The target is a bacterial protein containing a transcription factor zinc-finger domain.

Target sequence: MNCPKCHGALHEMEIEGVKVDFCSPCKGIWFDKDEMAFMAELPADLPEADVQQSAVATDFDCPCCKNVKLQSMKFVKAEDLLIDRCPACQGIWLDQGELPKVEKIAAHIGDAKSKILFVSKQLGKRGYQILGVQA

Starting binder sequence: QNKALALLFLKAAKKASPESRETIILRFLDMARRKLARYRDYAAYEGGAYAEDFKEEIEFYEMIVKQAEEWVANPPTNKDIDAFRKKVEA

In silico complex, binder last:
């Protein structure tokens, strides 16, 4: 497997129990499908389905797929973080320094989902309480 | 989704070498404990007014914490992981 940026060999390494492919010169990381999601504690690599609409072709080769170029896209709509994803195998390339940003964004997504559920329950009870008082 | 995240951890654990499996199980336990603590905090809000509203989430993560703690003490086989995965899917 070769680095999409510098074309040097990728080396397997283990991060937090996950075997990923690392480029020593570029310090980028290749994740197979679902590995970035697992590392970031997300249910899927792309937490928002419509971010694929931001995808633009790149000149970077997929490390796994012959004659397939990676696509650059936003990780989430609200953030200015771009990731490179293979449309064939769905693997993801992160440049140096991007994994911590993915993890920080993923933690906020998890917090927000829990809060949305909590707010939904509060609104239900407060809505019924308000209606009960008026009734 | 709670199930989807748990299933990703179990898939990763089953695929892993014995050494990596231990690391993944510790991460599974830590994730489940954090989720459980958060839902328990929500359930306790306003003197426990929301206890029933978060019962399913609490029970789900209690099940995971219990299983993951057992696995920290007694490392699982692939068969053990598959049996629990079916429990999570149910």
């Amino acid at each position: 497997m070769n680095c999409p940026k510098c074309h040097g060999a990728l080396h397997e390494m283990e991060i937090e129990g996950v075997k990923v492919d690392f480029c020593s010169p570029c310090k980028g990381i290749w994740f197979d499908k679902d590995e970035m999601a697992f590392m970031a504690e997300l249910p899927a690599d792309l937490p928002e389905a419509d971010v694929q609409q931001s995808a633009v072709a790149t000149d970077f080769d997929c490390p796994c797929c012959k004659n397939v170029k990676l696509q650059s896209m936003k990780f989430v709509k609200a953030e200015d973080l771009l990731i490179d994803r293979c449309p064939a195998c769905q693997g993801i390339w992160l440049d140096q320094g991007e994994l911590p940003k993915v993890e920080k964004i993923a933690a906020h997504i998890g917090d927000a989902k829990s809060k949305i559920l909590f707010v939904s329950k509060q609104l239900g009870k407060r809505g019924y309480q308000i209606l009960g008082v008026q009734a | 989704q709670n199930k989807a995240l748990a299933l990703l951890f179990l898939k990763a654990a089953k695929k892993a070498s014995p050494e990596s499996r231990e690391t993944i199980i510790l991460r599974f336990l830590d994730m489940a404990r954090r989720k459980l603590a958060r839902y328990r905090d929500y359930a306790a809000y306003e003197g426990g007014a929301y206890a029933e509203d978060f019962k399913e989430e609490i029970e789900f993560y209690e099940m995971i914490v219990k299983q993951a703690e057992e696995w920290v003490a007694n490392p699982p086989t692939n068969k053990d992981i598959d049996a629990f995965r079916k429990k999570v899917e149910a």

All structures and changes in binding described here are computed, not measured.

## Design 1

With the starting binder as the reference, how does replacing its phenylalanine 9 to leucine, alanine 12 to leucine and tyrosine 42 to proline affect binding?

Result: The design is predicted to bind much as the reference does, so the reference stays. In helix 1, both leucines meet the target's Phe38, though position 9 loses target Glu41. In helix 2, proline gives up the tyrosine's contacts with target Ser114 and Phe118. Gains elsewhere, including a salt bridge from binder Arg27 to target Glu41, may compensate.

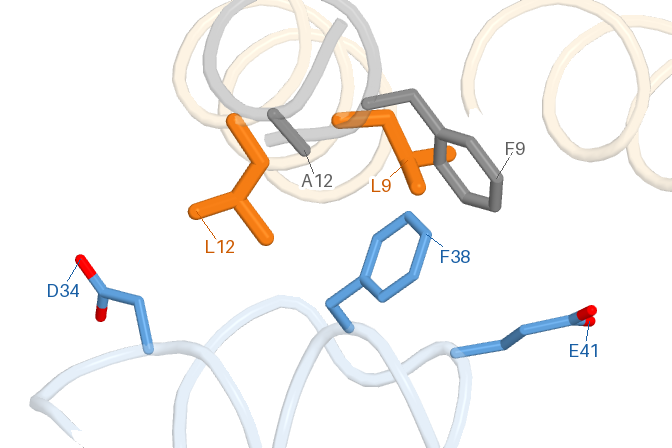
Phenylalanine 9 and alanine 12 to leucine near target Asp34, Phe38 and Glu41, with old side chains gray, new ones orange and target residues blue. Dashes in these pictures mark polar contacts in a single prediction; the description keeps to bonds found in a majority of the models.

## Design 2

Is the design with arginine 27 to glutamate predicted to be the better binder?

Result: No, predicted far worse. From helix 2, Arg27 forms a salt bridge with target Glu16 and hydrogen bonds to the backbone of target Glu16, Phe38 and Met39. Glutamate cannot donate those bonds and probably repels Glu16. The design cannot be placed reliably on the target.

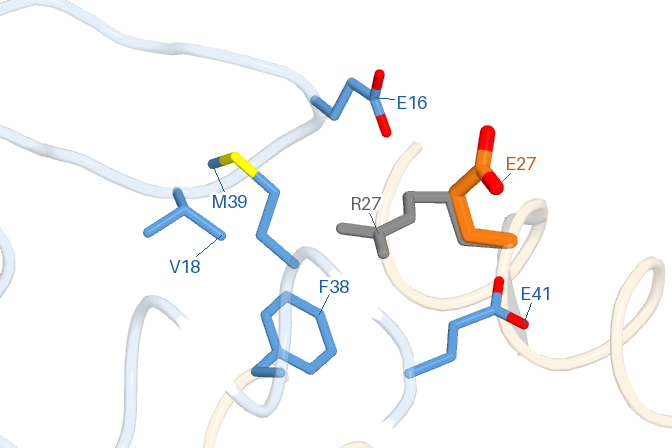
Arginine 27 to glutamate, overlaid on the reference pose near target Glu16, Phe38 and Met39.

## Design 3

Do isoleucine 24 to leucine, lysine 35 to glutamine and alanine 49 to phenylalanine leave binding better or worse?

Result: Worse, by prediction. In the reference, helix 2 sets Ile24 against target Gly17 and Phe38, while Lys35 has no stable partner. The backbone of Ala49, in helix 3, hydrogen bonds to target Lys125. The new arrangement is uncertain, and no single replacement can be blamed.

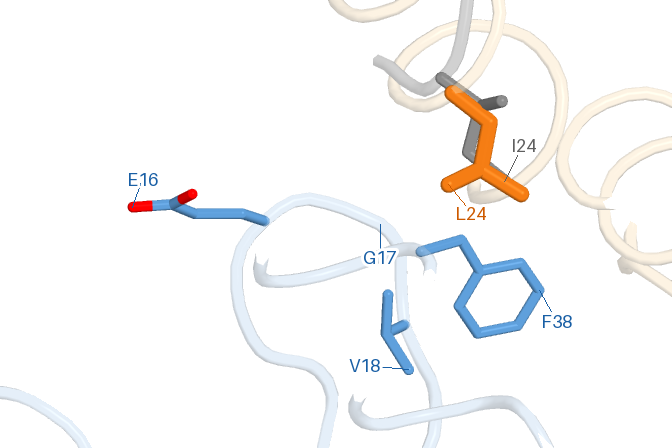
Isoleucine 24 to leucine near target Gly17 and Phe38.

## Design 4

If the reference acquires glutamate 46 to aspartate, which way would binding move?

Result: Probably nowhere; the prediction stays flat. The shorter acid loses this loop residue's salt bridge to target Arg126, which suggests that the pairing contributes little.

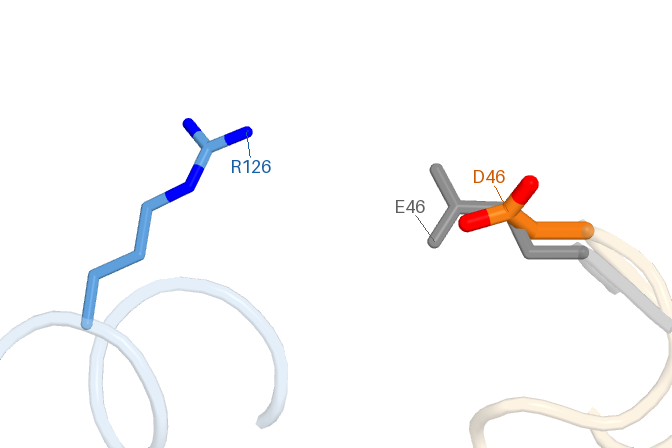
Glutamate 46 to aspartate near target Arg126.

## Design 5

How does the design with alanine 4 to leucine, tyrosine 42 to phenylalanine and tyrosine 50 to aspartate bind?

Result: It is predicted to bind more weakly than the reference. Before replacement, Ala4 touches target Pro43 and Tyr42 meets target Ser114 and Phe118. Tyr50, in helix 3, lies across target Phe118, Lys121, Gln122 and Lys125. Losing that broad ring is a plausible cause, but it is not isolated, and no dependable structure emerges.

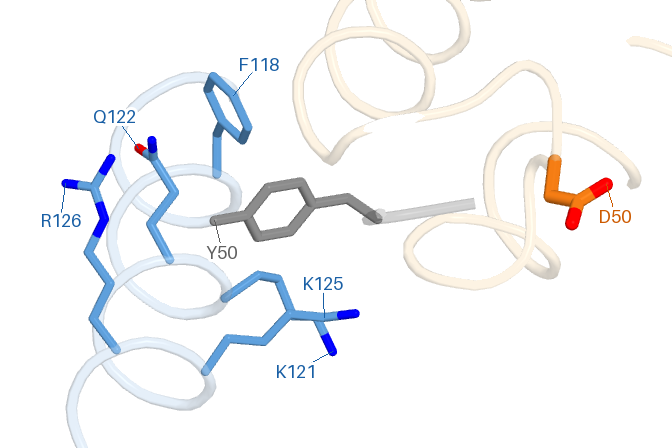
Tyrosine 50 to aspartate, overlaid on the reference pose near target Phe118, Lys121, Gln122 and Lys125.

## Design 6

Is the design with arginine 38 to lysine predicted to be the better binder?

Result: No, predicted comparable. Lysine preserves the positive charge and the salt bridge from helix 2 to target Asp111, so either base seems to serve.

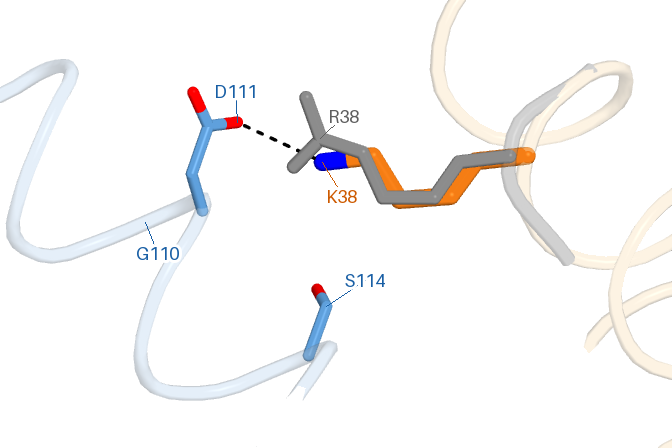
Arginine 38 to lysine near target Asp111 and Ser114.

## Design 7

Do arginine 34 to phenylalanine, aspartate 53 to glycine and glutamate 57 to valine leave binding better or worse?

Result: Far worse, as modelled. The replacements remove two salt bridges, from Arg34 in helix 2 to target Glu41 and from Asp53 in helix 3 to target Lys125. Glu57 only grazes target Leu117. Glycine may also loosen helix 3, but the causes cannot be separated and the new pose is unreliable.

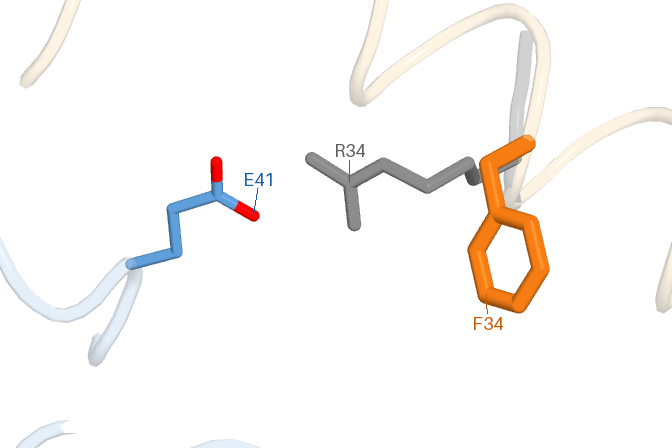
Arginine 34 to phenylalanine, overlaid on the reference pose near target Glu41.

## Design 8

If the reference acquires alanine 12 to phenylalanine, which way would binding move?

Result: Sharply upward, by prediction, and this design becomes the reference. Alanine reaches only target Phe38, whereas the ring also covers target Asp34 and Glu35. Binder Leu8 gains Phe38 too, although helix 1 loses its packing against target Pro43. Burying more surface around the target's aromatic ring probably explains the gain.

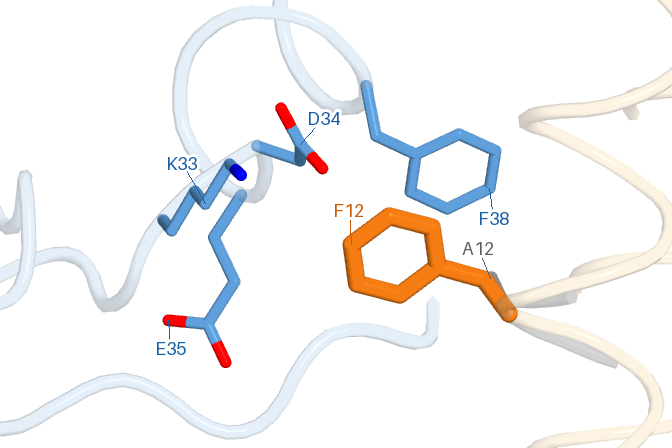
Alanine 12 to phenylalanine near target Asp34, Glu35 and Phe38.

## Design 9

How does the design with phenylalanine 54 to leucine bind?

Result: It is expected to bind about as well as the reference. This helix 3 position loses target Leu117 but keeps Phe118 and Lys121, and helix 2 gains contacts nearby. A smaller hydrophobic side chain appears sufficient.

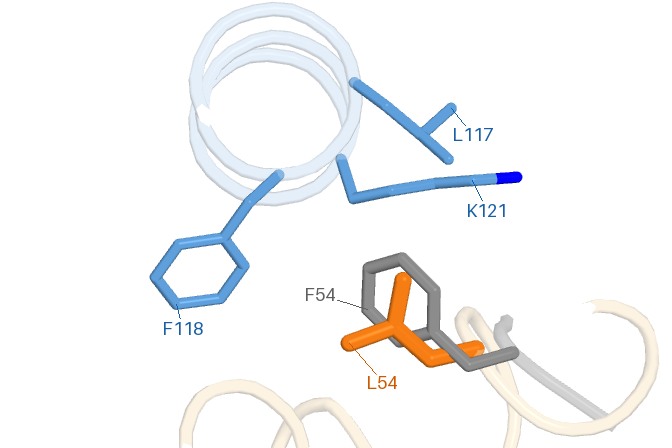
Phenylalanine 54 to leucine near target Leu117, Phe118 and Lys121.

## Design 10

Is the design with glutamate 46 to tryptophan predicted to be the better binder?

Result: No, predicted worse. Tryptophan finds no lasting partner, and neighboring binder Tyr45 comes away from target Phe118. Aspartate lost the same Arg126 salt bridge without a penalty, so disturbance of the loop by the bulky ring is the likelier cause.

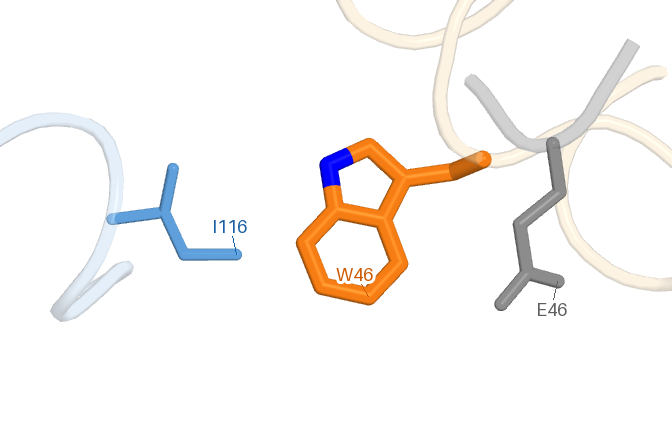
Glutamate 46 to tryptophan near target Ile116, with the old binder overlaid on the new pose.

## Design 11

Does alanine 4 to arginine leave binding better or worse?

Result: Neither; predicted binding is about equal. At the start of helix 1, alanine now only skims target Pro43. Arginine brushes Pro43 and Ala44 without finding an acidic partner.

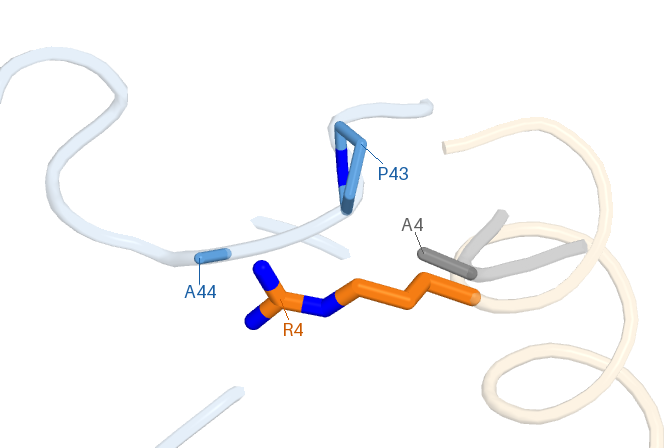
Alanine 4 to arginine near target Pro43 and Ala44.

## Design 12

If the reference acquires arginine 27 to aspartate, which way would binding move?

Result: Steeply downward, by prediction. Like glutamate, aspartate cannot reproduce arginine's hydrogen bonds to the backbone of target Glu16 and Phe38, and it brings negative charge to an acidic patch. Again, no trustworthy pose emerges.

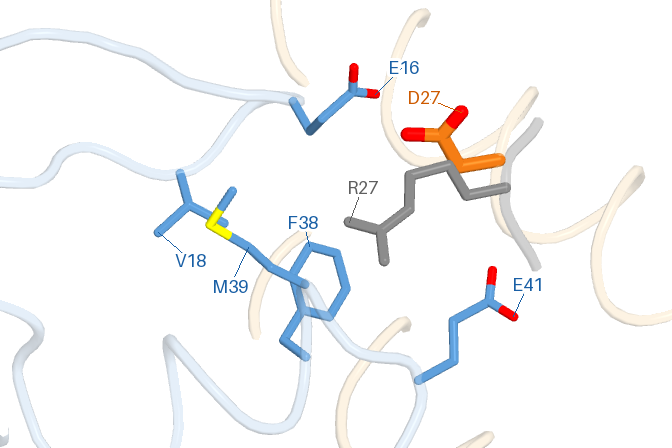
Arginine 27 to aspartate near target Glu16, Phe38 and Glu41.

## Design 13

How does the design with lysine 35 to aspartate, arginine 38 to lysine and tyrosine 45 to glutamate bind?

Result: It is predicted to bind more tightly, and it becomes the reference. Position 38 trades its salt bridge with target Asp111 for a hydrogen bond to target Ser114, which binder Tyr39 now also touches. In the loop, Glu45 meets target Phe118 as tyrosine did, while position 35 still has no steady contact. Lys38 alone was neutral earlier, and the contacts do not reveal which replacement helps.

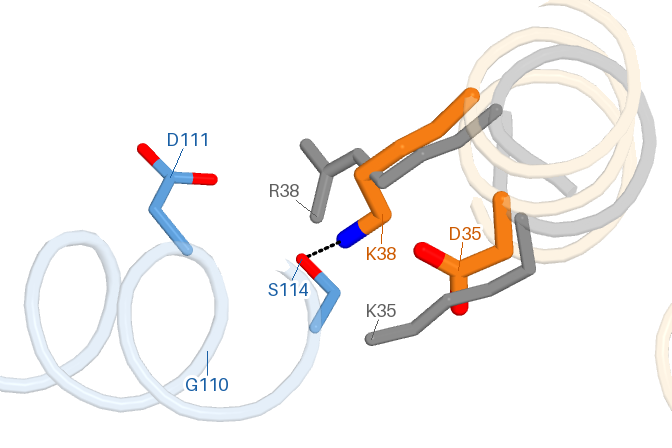
Arginine 38 to lysine and lysine 35 to aspartate, with target Asp111 and Ser114.

## Design 14

Is the design with phenylalanine 12 to glutamate predicted to be the better binder?

Result: No, predicted worse. Glutamate still touches target Phe38 but gives up the ring's wider coverage and sits close to the like charge of target Glu35. Both probably hurt.

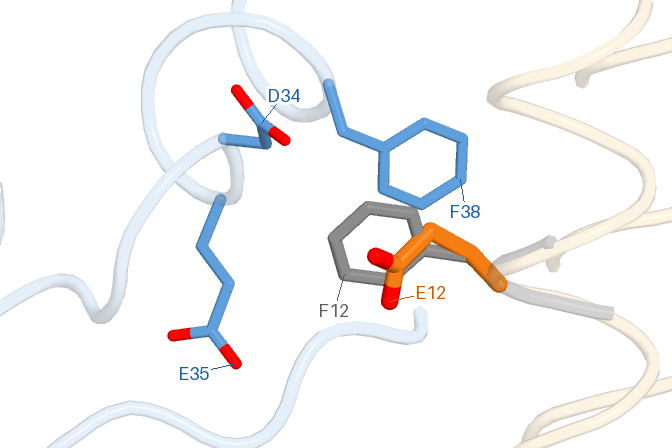
Phenylalanine 12 to glutamate near target Asp34, Glu35 and Phe38.

## Design 15

Does aspartate 53 to phenylalanine leave binding better or worse?

Result: Worse, as modelled. The ring rests against target Lys121 and Lys125, but the salt bridge to Lys125 disappears, and binder Tyr50 loses target Phe118 and Lys121. New polar contacts along helix 3 apparently do not repay those losses.

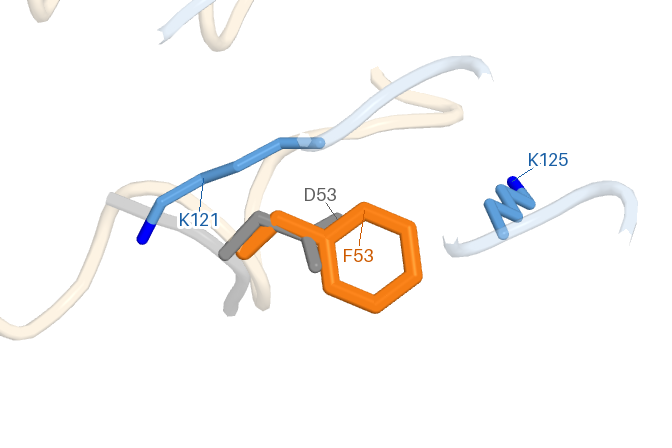
Aspartate 53 to phenylalanine near target Lys121 and Lys125.

## Design 16

If the reference acquires leucine 5 to asparagine, arginine 27 to histidine and arginine 34 to glutamate, which way would binding move?

Result: Far downward, by prediction. All three original residues meet target Glu41, Leu5 through packing and the arginines through salt bridges. Histidine is shorter and mostly uncharged, and glutamate would be expected to repel Glu41. The binder's placement is uncertain, and each replacement's share is unknown.

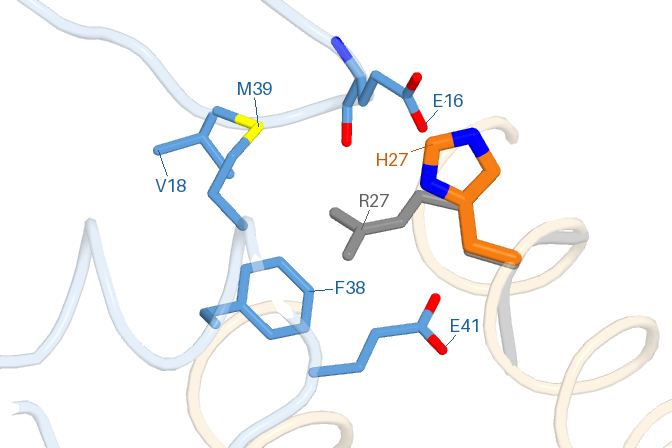
Arginine 27 to histidine, overlaid on the reference pose near target Glu16, Phe38 and Glu41.

## Design 17

How does the design with isoleucine 24 to valine bind?

Result: Its predicted binding roughly matches the reference. Valine keeps the branched shape and still lies against target Gly17 and Phe38, so the extra carbon seems unnecessary.

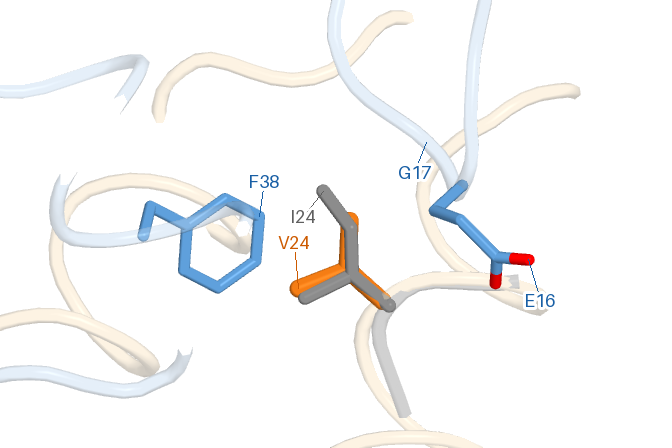
Isoleucine 24 to valine near target Gly17 and Phe38.

## Design 18

Is the design with leucine 5 to lysine predicted to be the better binder?

Result: No, predicted worse. This helix 1 position loses target Leu42 and touches target Glu41 without forming a salt bridge, while binder Arg27 loses its own bridge to Glu41. Hydrophobic packing seems more useful here than an added charge.

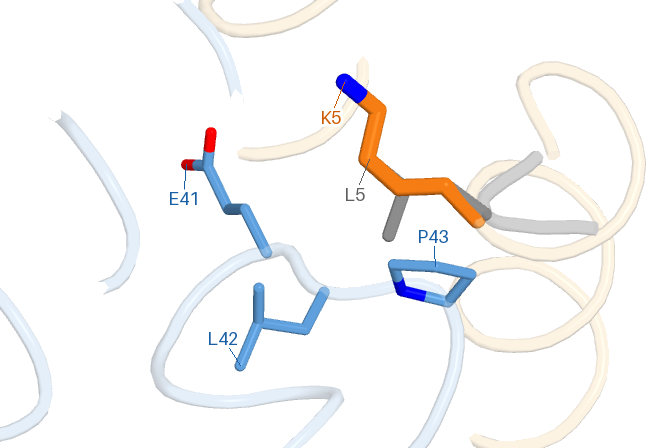
Leucine 5 to lysine near target Glu41 and Leu42.

## Design 19

Does glutamate 57 to leucine leave binding better or worse?

Result: Neither; the prediction is about level. Both side chains scarcely reach target Leu117 from helix 3, which probably leaves little to gain.

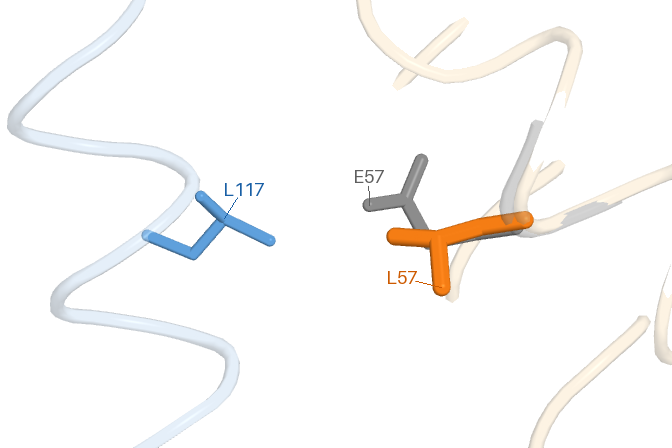
Glutamate 57 to leucine near target Leu117.

## What the predictions favor

Design 13 is the best overall and is predicted to bind far better than the starting binder. It carries alanine 12 to phenylalanine, lysine 35 to aspartate, arginine 38 to lysine and tyrosine 45 to glutamate.

Final sequence: QNKALALLFLKFAKKASPESRETIILRFLDMARRDLAKYRDYAAEEGGAYAEDFKEEIEFYEMIVKQAEEWVANPPTNKDIDAFRKKVEA

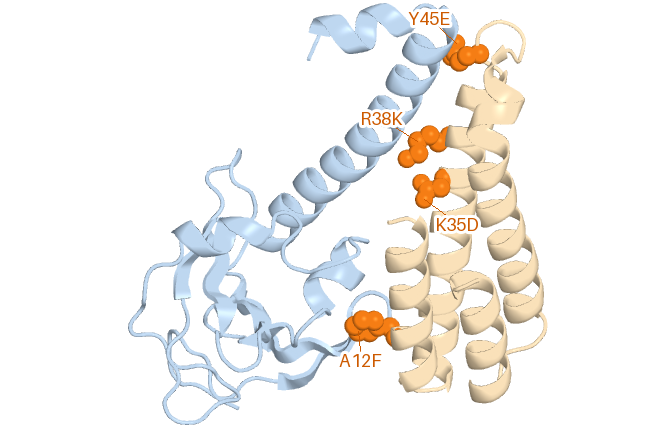
The final complex, with the target pale blue, the binder pale orange and the replaced side chains as orange spheres.

Around target Phe38, the predictions favor a hydrophobic cluster of binder Leu8, Phe9, Phe12 and isoleucine or valine at 24, with Leu5 beside target Leu42. The ring at 12 gives the clearest single gain. Binder Arg27 appears essential for the target's backbone and acids near Glu16 and Glu41, and Arg34 also pairs with Glu41, though it is never replaced alone.

Along the target helix bearing Phe118, the favored binder has a base at 38, an acid at 53 facing target Lys125, and phenylalanine or leucine at 54. It also keeps Tyr42 and Tyr50, whose individual contributions remain untested.

Binder positions 4 and 57 look tolerant. The predictions argue against acids at 12 or 27, lysine at 5, and bulky rings at 46 or 53.